Researcher: The surface this nanobody covers is mostly helical, with acidic and hydrophobic side chains flanking a short strand. It belongs to a VRR-NUC domain-containing protein from Nevevirus.

The target sequence: MNEAKFQNTVLKPRIKDTFPGCIVMKNDPNIIQGIPDLTVLYQDKYALLEVKKSRTAPHQPNQDYYIEEVQNMGGYARFVYPENIEEVLADMNLWFNK

The starting nanobody: QVQLQESGGGLVQAGGSLRLSCAASGRTRFTQTMGWFRQAPGKEREFVAAINTRDGSTYDADSVKGRFAISRDNAKNTVYLQMNSLKPEDTAVYYCAASELRYIRVSEKYYEYWGQGTQVTVSS

Folding the sequences together gives this model.
């Protein structure tokens, strides 16, 4: 499954089902190069997600930078791909309800 | 992308102590949980203990609570499992595991990286 198909047909629907009423925003890489693909707003918190087509897909250095920076700020940011989506959604559920 | 190497296993008398080490290398900057699982012959692999590398909080399985303590050396990307008051039922292969998820979980499916295991044998 390519990255765009995974994002649009699997990931976004699962996010909306898991977090009813959330806002899923696609971030524009032309404004901030390397910004994670998605911002999820839910309740009083956010999560940033970089979508990959697989666990082994290459990481670009600027993608690592923004994920690490948000984690250092105490926010939620991580990579998500088909192999870990269920684990990531469970992890995000703990984040949003803390 | 993350390699885990256990050490410190061996043979010990019941009531004795042993300290396991797990060194992490590679792209370790995204690792947020490290911990230990164990597998006795003929049994499923079970959770032992884990530590959150961000805030140092820990979680121990009930079967080892009060006897085992997990800790971390921040400078070396190394976690330790101090095992005290060892019993024959603690005999198992002990595996180091790591996750990039934010929160500690007790199911092995939440851990992306695994070591090769180190044997601990507790004799009566």
């Amino acid at each position: 499954m390519n990255e765009a198909k995974f994002q649009n047909t699997v990931l976004k629907p699962r996010i909306k089902d898991t977090f009813p009423g959330c806002i899923v925003m696609k971030n524009d890489p032309n404004i901030i190069q390397g910004i994670p693909d998605l911002t999820v707003l839910y309740q009083d918190k956010y999560a940033l997600l970089e979508v990959k087509k697989s666990r082994t897909a290459p990481h670009q250095p600027n993608q690592d930078y923004y994920i690490e920076e948000v984690q250092n700020m105490g926010g939620y940011a991580r990579f998500v791909y088909p192999e870990n989506i269920e684990e990531v959604l469970a992890d995000m559920n703990l984040w949003f309800n803390k | 992308q993350v390699q885990l190497q256990e050490s410190g296993g061996g043979l010990v008398q019941a009531g004795g102590s042993l300290r396991l080490s797990c060194a992490a290398s590679g792209r370790t900057r995204f690792t947020q949980t490290m911990g230990w699982f164990r597998q006795a012959p003929g049994k499923e692999r079970e959770f032992v203990a884990a530590i959150n590398t961000r805030d140092g909080s820990t979680y121990d399985a009930d079967s080892v609570k009060g006897r085992f303590a997990i800790s971390r050396d921040n400078a070396k990307n190394t976690v330790y499992l101090q095992m005290n008051s060892l019993k024959p039922e603690d005999t198992a292969v002990y595996y180091c595991a790591a996750s990039e998820l934010r929160y500690i979980r007790v199911s092995e499916k939440y851990y992306e990286y695994w070591g090769q295991g180190t044997q601990v044998t507790v004799s009566s």

Modeller: The binder's CDR1 loop meets the target helix carrying D64 and E68, while CDR3 reaches the strand at R78 and the helix from E87 to W95. Numbering is sequential along each chain. Every structure and outcome here is predicted rather than measured. Each variant is compared with the baseline, the best design so far.

Researcher: In CDR1, R29 salt-bridges to target D64 and touches E68, while F30 rests against D64, I67, E68 and F79. In CDR3, L101 contacts target E87, V88 and D91. What is the net effect of R29K+F30T+L101Y?

Modeller: A large predicted loss, with no reliable pose. Removing the well-packed F30 ring is a plausible cause, but the three changes cannot be separated.

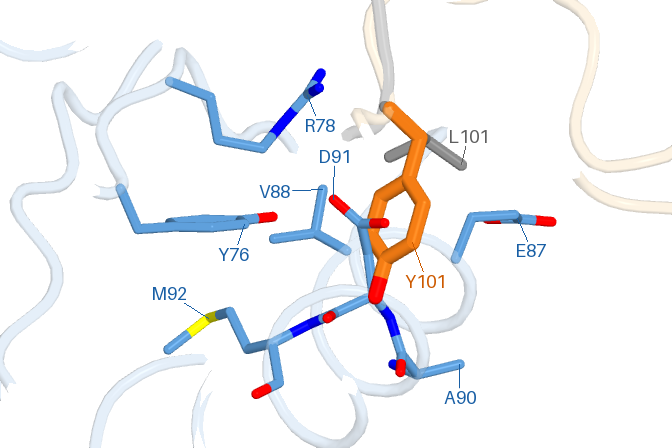
L101Y is overlaid on the baseline pose near target E87, V88 and D91, with the old side chain gray, the new one orange and target residues blue. Only one of the repeated predictions is pictured each time, with dashes for its possible hydrogen bonds; only those that persist from model to model count as bonds in the text.

Researcher: R27 in CDR1 lies against target H59, hydrogen-bonds to it and salt-bridges to D64. Does R27K tighten or loosen the modelled complex?

Modeller: It loosens it greatly, leaving the binder's placement uncertain. Lysine keeps the charge, so arginine's broad guanidinium group probably matters for engaging both partners at once.

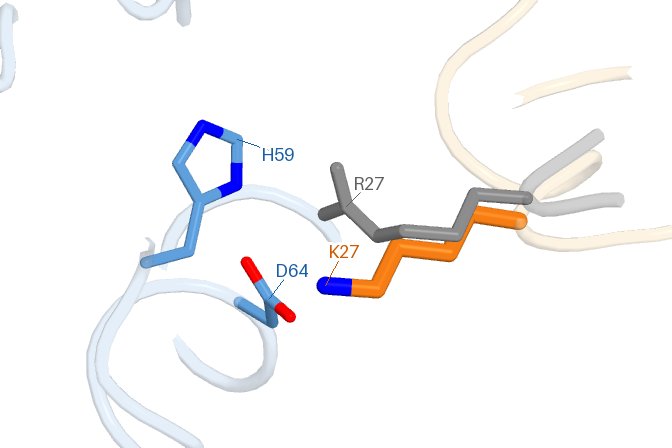
R27K is shown with target H59 and D64.

Researcher: R102 in CDR3 hydrogen-bonds to the target backbone at G74 and G75, lies against Y76 and W95, and bonds to D91 through its own backbone. Changing it along with R29 and L101, would you expect R29K+L101A+R102N to help?

Modeller: No, it should hinder engagement severely, and no dependable pose emerges. Asparagine seems too short to span the R102 contacts, though the other changes may contribute.

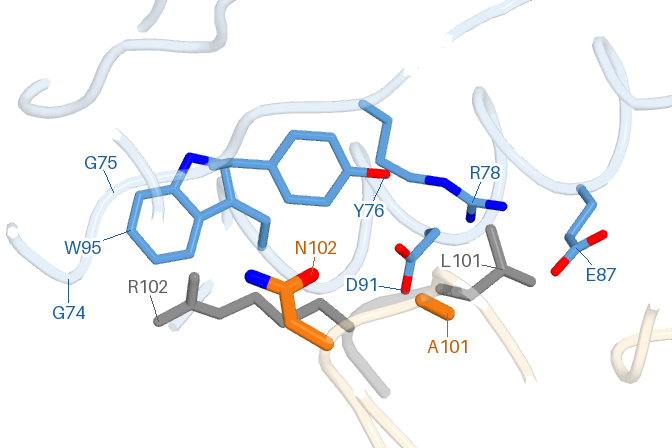
R102N and L101A are shown with target G74, G75, Y76, D91 and W95.

Researcher: Returning to L101, against target E87, V88 and D91, what is the effect of L101G?

Modeller: Positive, in the prediction, so it joins the baseline. G101 only grazes target R78, E87 and D91. Binder R29 stops packing against E68, and binder E112 comes near the like-charged E87. These contacts do not explain the gain; glycine may relieve crowding or let the loop bend more comfortably.

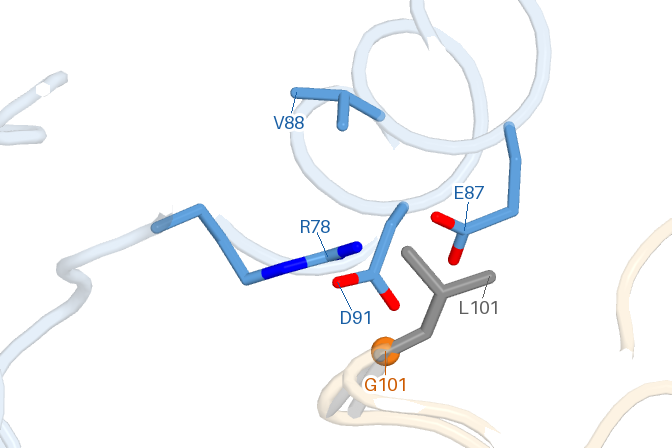
L101G is shown with target R78, E87, V88 and D91.

Researcher: R102 still reaches target G74, G75, Y76, D91 and W95. What is the net effect of R102D?

Modeller: A large loss in predicted binding, without a trustworthy pose. Aspartate's side chain cannot donate hydrogen bonds to backbone carbonyls, and its charge probably sits badly near target D91.

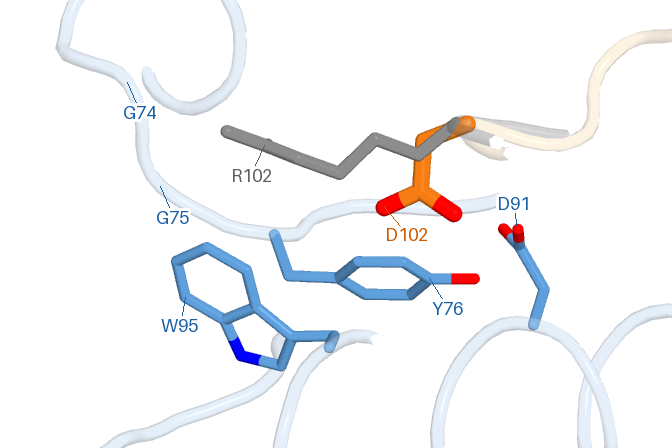
R102D is overlaid on the baseline pose beside target G74, G75, Y76, D91 and W95.

Researcher: Y103 in CDR3 rests on target L94, W95 and K98, with a backbone hydrogen bond to D91. Does Y103Q tighten or loosen the complex?

Modeller: It loosens the modelled complex sharply, and the new contacts are uncertain. Glutamine likely cannot cover that largely hydrophobic patch as a flat ring does.

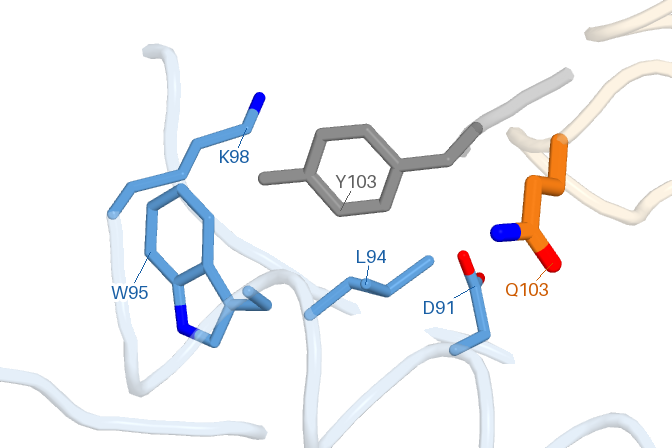
Y103Q is shown with target D91, L94, W95 and K98.

Researcher: Binder R29 now pairs with target D64 and E68, G101 makes little contact, and E112 in CDR3 salt-bridges to target R78. Should R29L+G101K+E112P help?

Modeller: No, it is expected to hinder binding badly, with no settled pose. Lost salt bridges, renewed bulk at 101 and proline's constraint on the backbone could each be responsible.

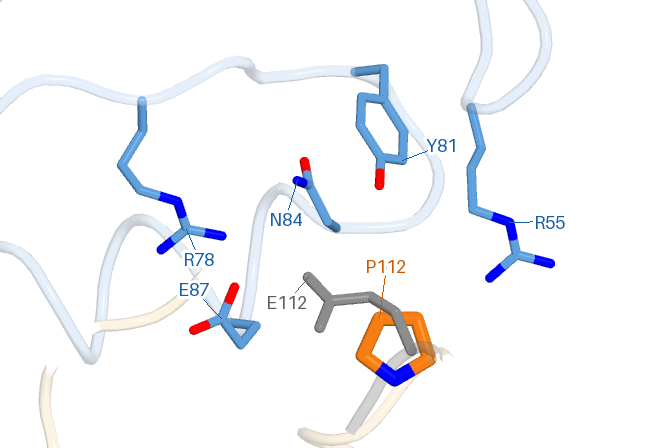
E112P is overlaid on the baseline pose near target R55, R78 and E87.

Researcher: R54 in CDR2 only brushes target Q71, while R29 holds the acidic pair and Y103 covers the hydrophobic patch. What does R29Y+R54H+Y103V do?

Modeller: Negative, and strongly so in the prediction, which cannot place the binder reliably. Losing both the R29 charge and the Y103 ring may weaken two parts of the interface, but neither change is isolated.

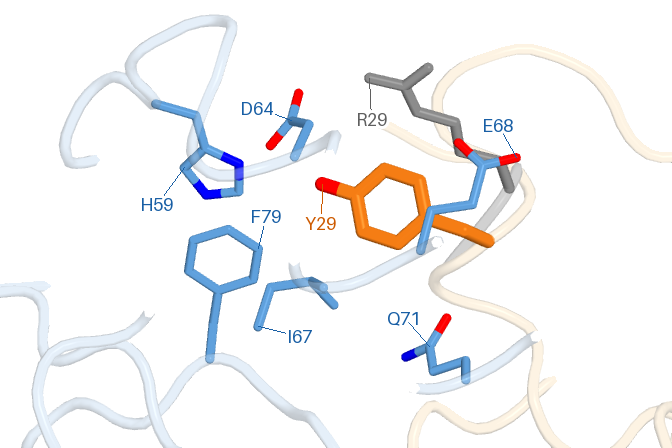
R29Y is shown with target D64, I67, E68 and Q71.

Researcher: E100 in CDR3 hydrogen-bonds through its backbone to target R78. What is the net effect of E100D?

Modeller: Essentially none is predicted, so E100 stays. D100 hardly reaches R78, while binder E112 gains packing and a salt bridge with target R55. The gain may offset the loss.

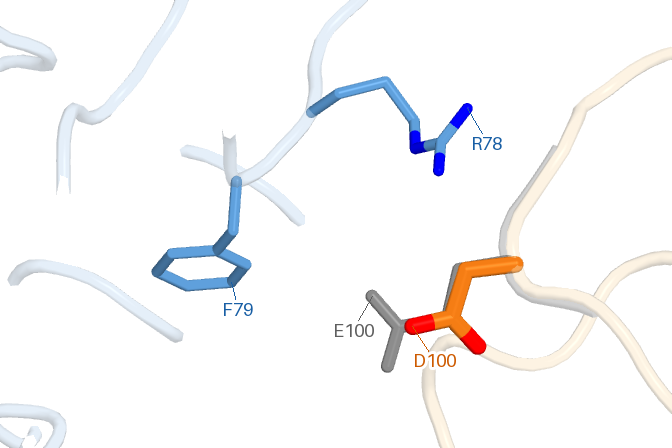
E100D is shown with target R78 and F79.

Researcher: At that same contact with R78, does E100Y tighten or loosen the modelled complex?

Modeller: It loosens it greatly, and no clear pose remains. Since aspartate is tolerated, this position may need a negative charge near R78, or simply lack room for a ring.

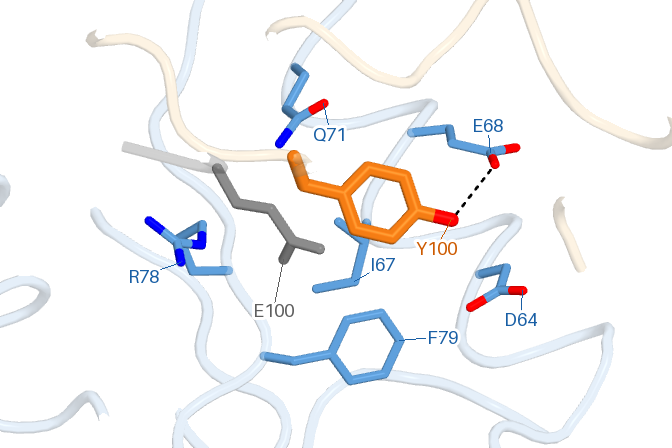
E100Y is shown with target I67, Q71, R78 and F79.

Researcher: Back at Y103, over target L94, W95 and K98, would you expect Y103R to help?

Modeller: No, it should greatly hinder engagement, and the pose is unresolved. A positive charge may be unwelcome near K98, but glutamine also fares badly, which points to the missing ring.

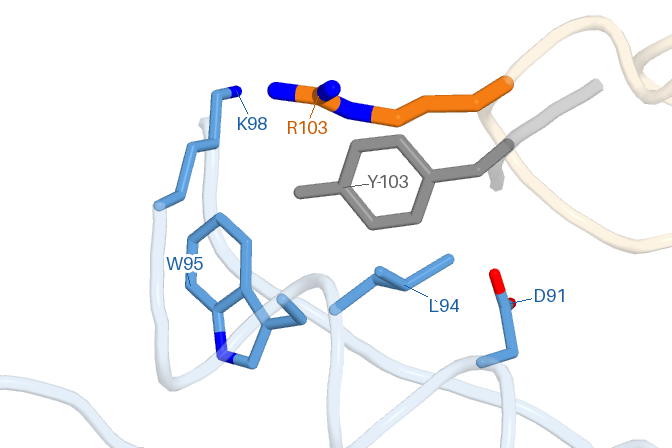
Y103R is shown with target D91, L94, W95 and K98.

Researcher: Binder R27, R29 and F30 surround target D64, together also reaching H59, I67, E68 and F79. What is the effect of R27K+R29K+F30Y?

Modeller: Strongly negative, as computed. K27 keeps the D64 salt bridge but loses H59, and K29 pairs only with E68. Y30 gains a hydrogen bond to D64 but leaves E68, and binder Q32 now touches Q71. R27K is very damaging alone and could account for this, so Y30 cannot be judged.

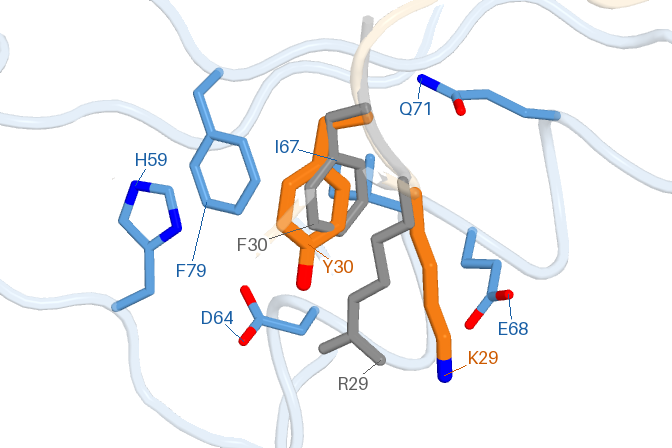
F30Y and R29K are shown with target D64, I67, E68 and F79.

Researcher: G101 just skims target R78, E87 and D91. What is the net effect of G101N?

Modeller: A predicted loss, although N101 hydrogen-bonds to R78 and rests against D91, and binder E112 no longer sits close to E87. Both leucine and asparagine trail glycine, suggesting that space or backbone freedom outweighs added contacts here.

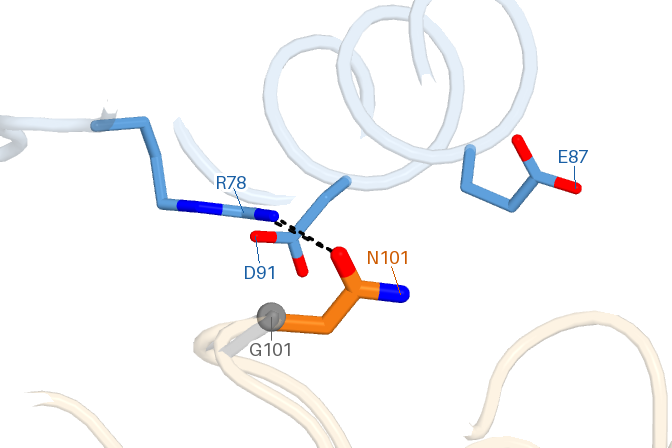
G101N is shown with target R78, E87 and D91.

Researcher: Y110 in CDR3 lies against target E87 and A90. Does Y110R tighten or loosen the complex?

Modeller: It loosens the modelled complex. R110 touches E87 without forming a salt bridge and loses A90. A ring probably covers this stretch of helix better than a flexible charged chain.

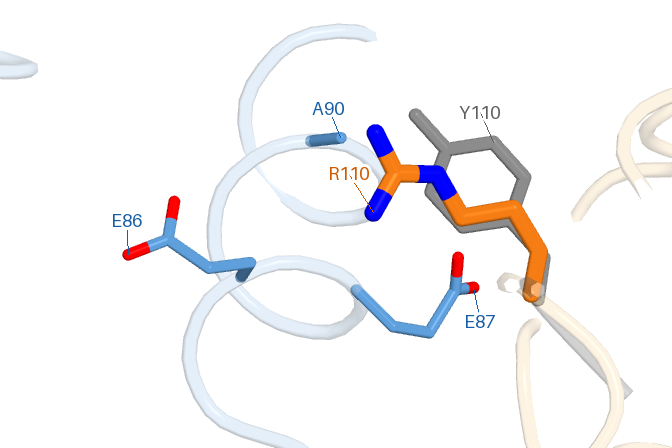
Y110R is shown with target E86, E87 and A90.

Researcher: T31 in CDR1 has no consistent contact with the target. Would you expect T31I to help?

Modeller: Yes, it is predicted to help, and it enters the baseline. I31 makes no lasting contact either, so the interface offers no explanation. An effect on loop shape is possible.

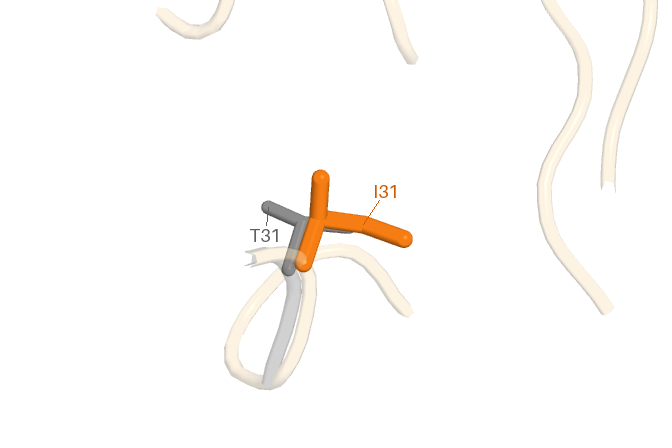
T31I is shown with no target residue near enough to draw.

Researcher: V106 in CDR3 also lacks a stable target contact. What does V106E do?

Modeller: Neutral, by prediction, so the baseline keeps valine. E106 likewise finds no regular partner, which may be why the added charge is tolerated.

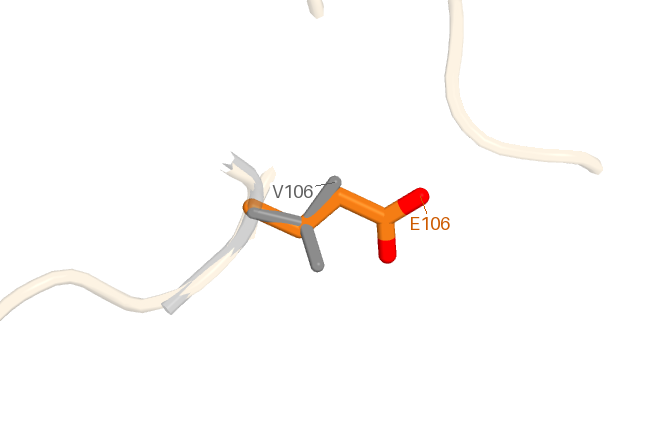
V106E is shown with no target residue in drawing range.

Researcher: In CDR3, R105 touches target L94, V106 remains unengaged, and Y110 covers E87 and A90. What is the net effect of R105Y+V106E+Y110F?

Modeller: A predicted gain, and all three are carried forward. Y105 hydrogen-bonds to D91 and packs against D91 and L94. F110 retains E87 and A90, E106 still has no steady partner, and binder K109 now meets E87. The Y105 contacts are a plausible reason, but no variant isolates that change.

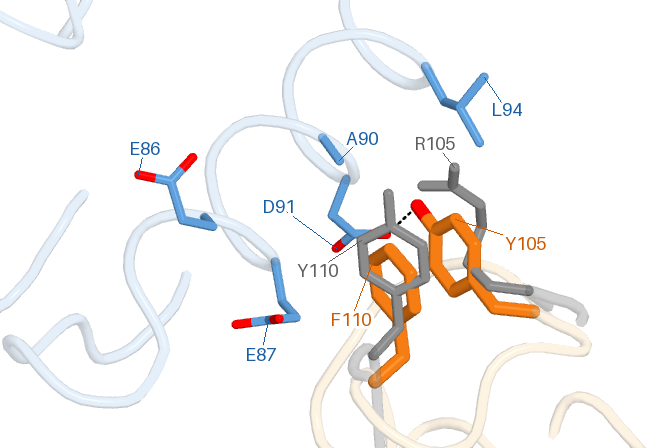
R105Y and Y110F are shown with target E87, A90, D91 and L94.

Researcher: With K109 in CDR3 resting on target E87, does K109R tighten or loosen the complex?

Modeller: Neither; modelled binding is about the same, so K109 stays. R109 keeps the contact and adds a salt bridge to E87, perhaps worth little because water competes for both charges.

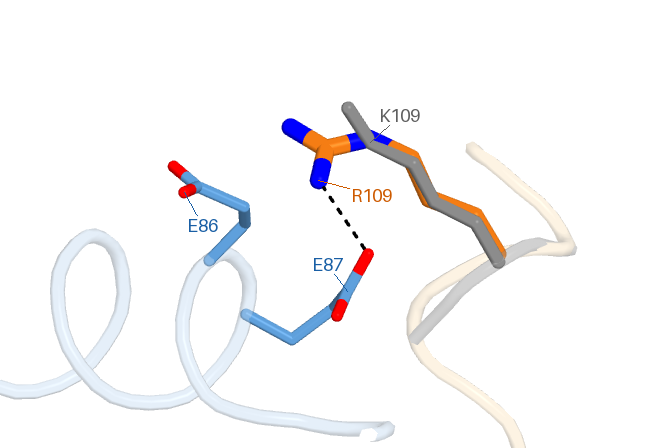
K109R is shown with target E86 and E87.

Researcher: Which design comes out best overall?

Modeller: The one carrying T31I+L101G+R105Y+V106E+Y110F. It is predicted to bind far better than the start, with a confidently modelled interface.

Its sequence: QVQLQESGGGLVQAGGSLRLSCAASGRTRFIQTMGWFRQAPGKEREFVAAINTRDGSTYDADSVKGRFAISRDNAKNTVYLQMNSLKPEDTAVYYCAASEGRYIYESEKFYEYWGQGTQVTVSS

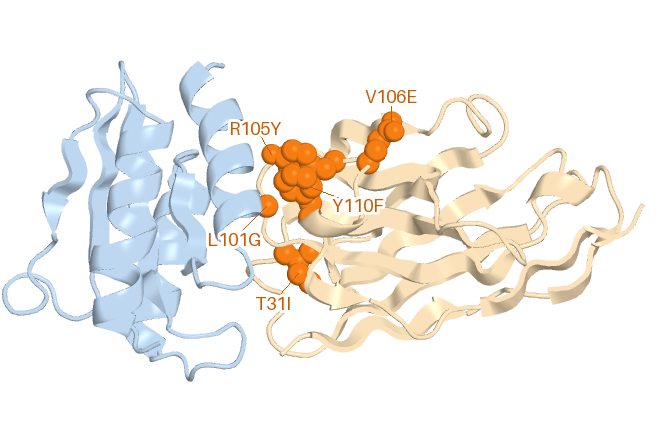
The whole final complex shows the target in pale blue and the binder in pale orange, with side chains that differ from the start as orange spheres.

Researcher: What does this target want from a binder?

Modeller: The predictions favor arginine at binder position 27 to span target H59 and D64, arginine at 102 to reach the G74 and G75 backbone beside Y76 and W95, and tyrosine at 103 over L94 and W95. Binder R29, F30 and E112 also hold the modelled interface through salt bridges or ring packing, though they are changed only in combinations.

Around those, the predictions favor an acidic residue at 100, glycine at 101, an aromatic ring at 110 and, for unclear reasons, isoleucine at 31. Tyrosine at 105 looks useful, with less direct support, while 106 and 109 allow some variation. They argue against lysine at 27, a ring at 100, bulk at 101, an acid at 102, and giving up the rings at 103 or 110. On this surface, neither keeping a charge nor adding a hydrogen bond guarantees that predicted binding holds.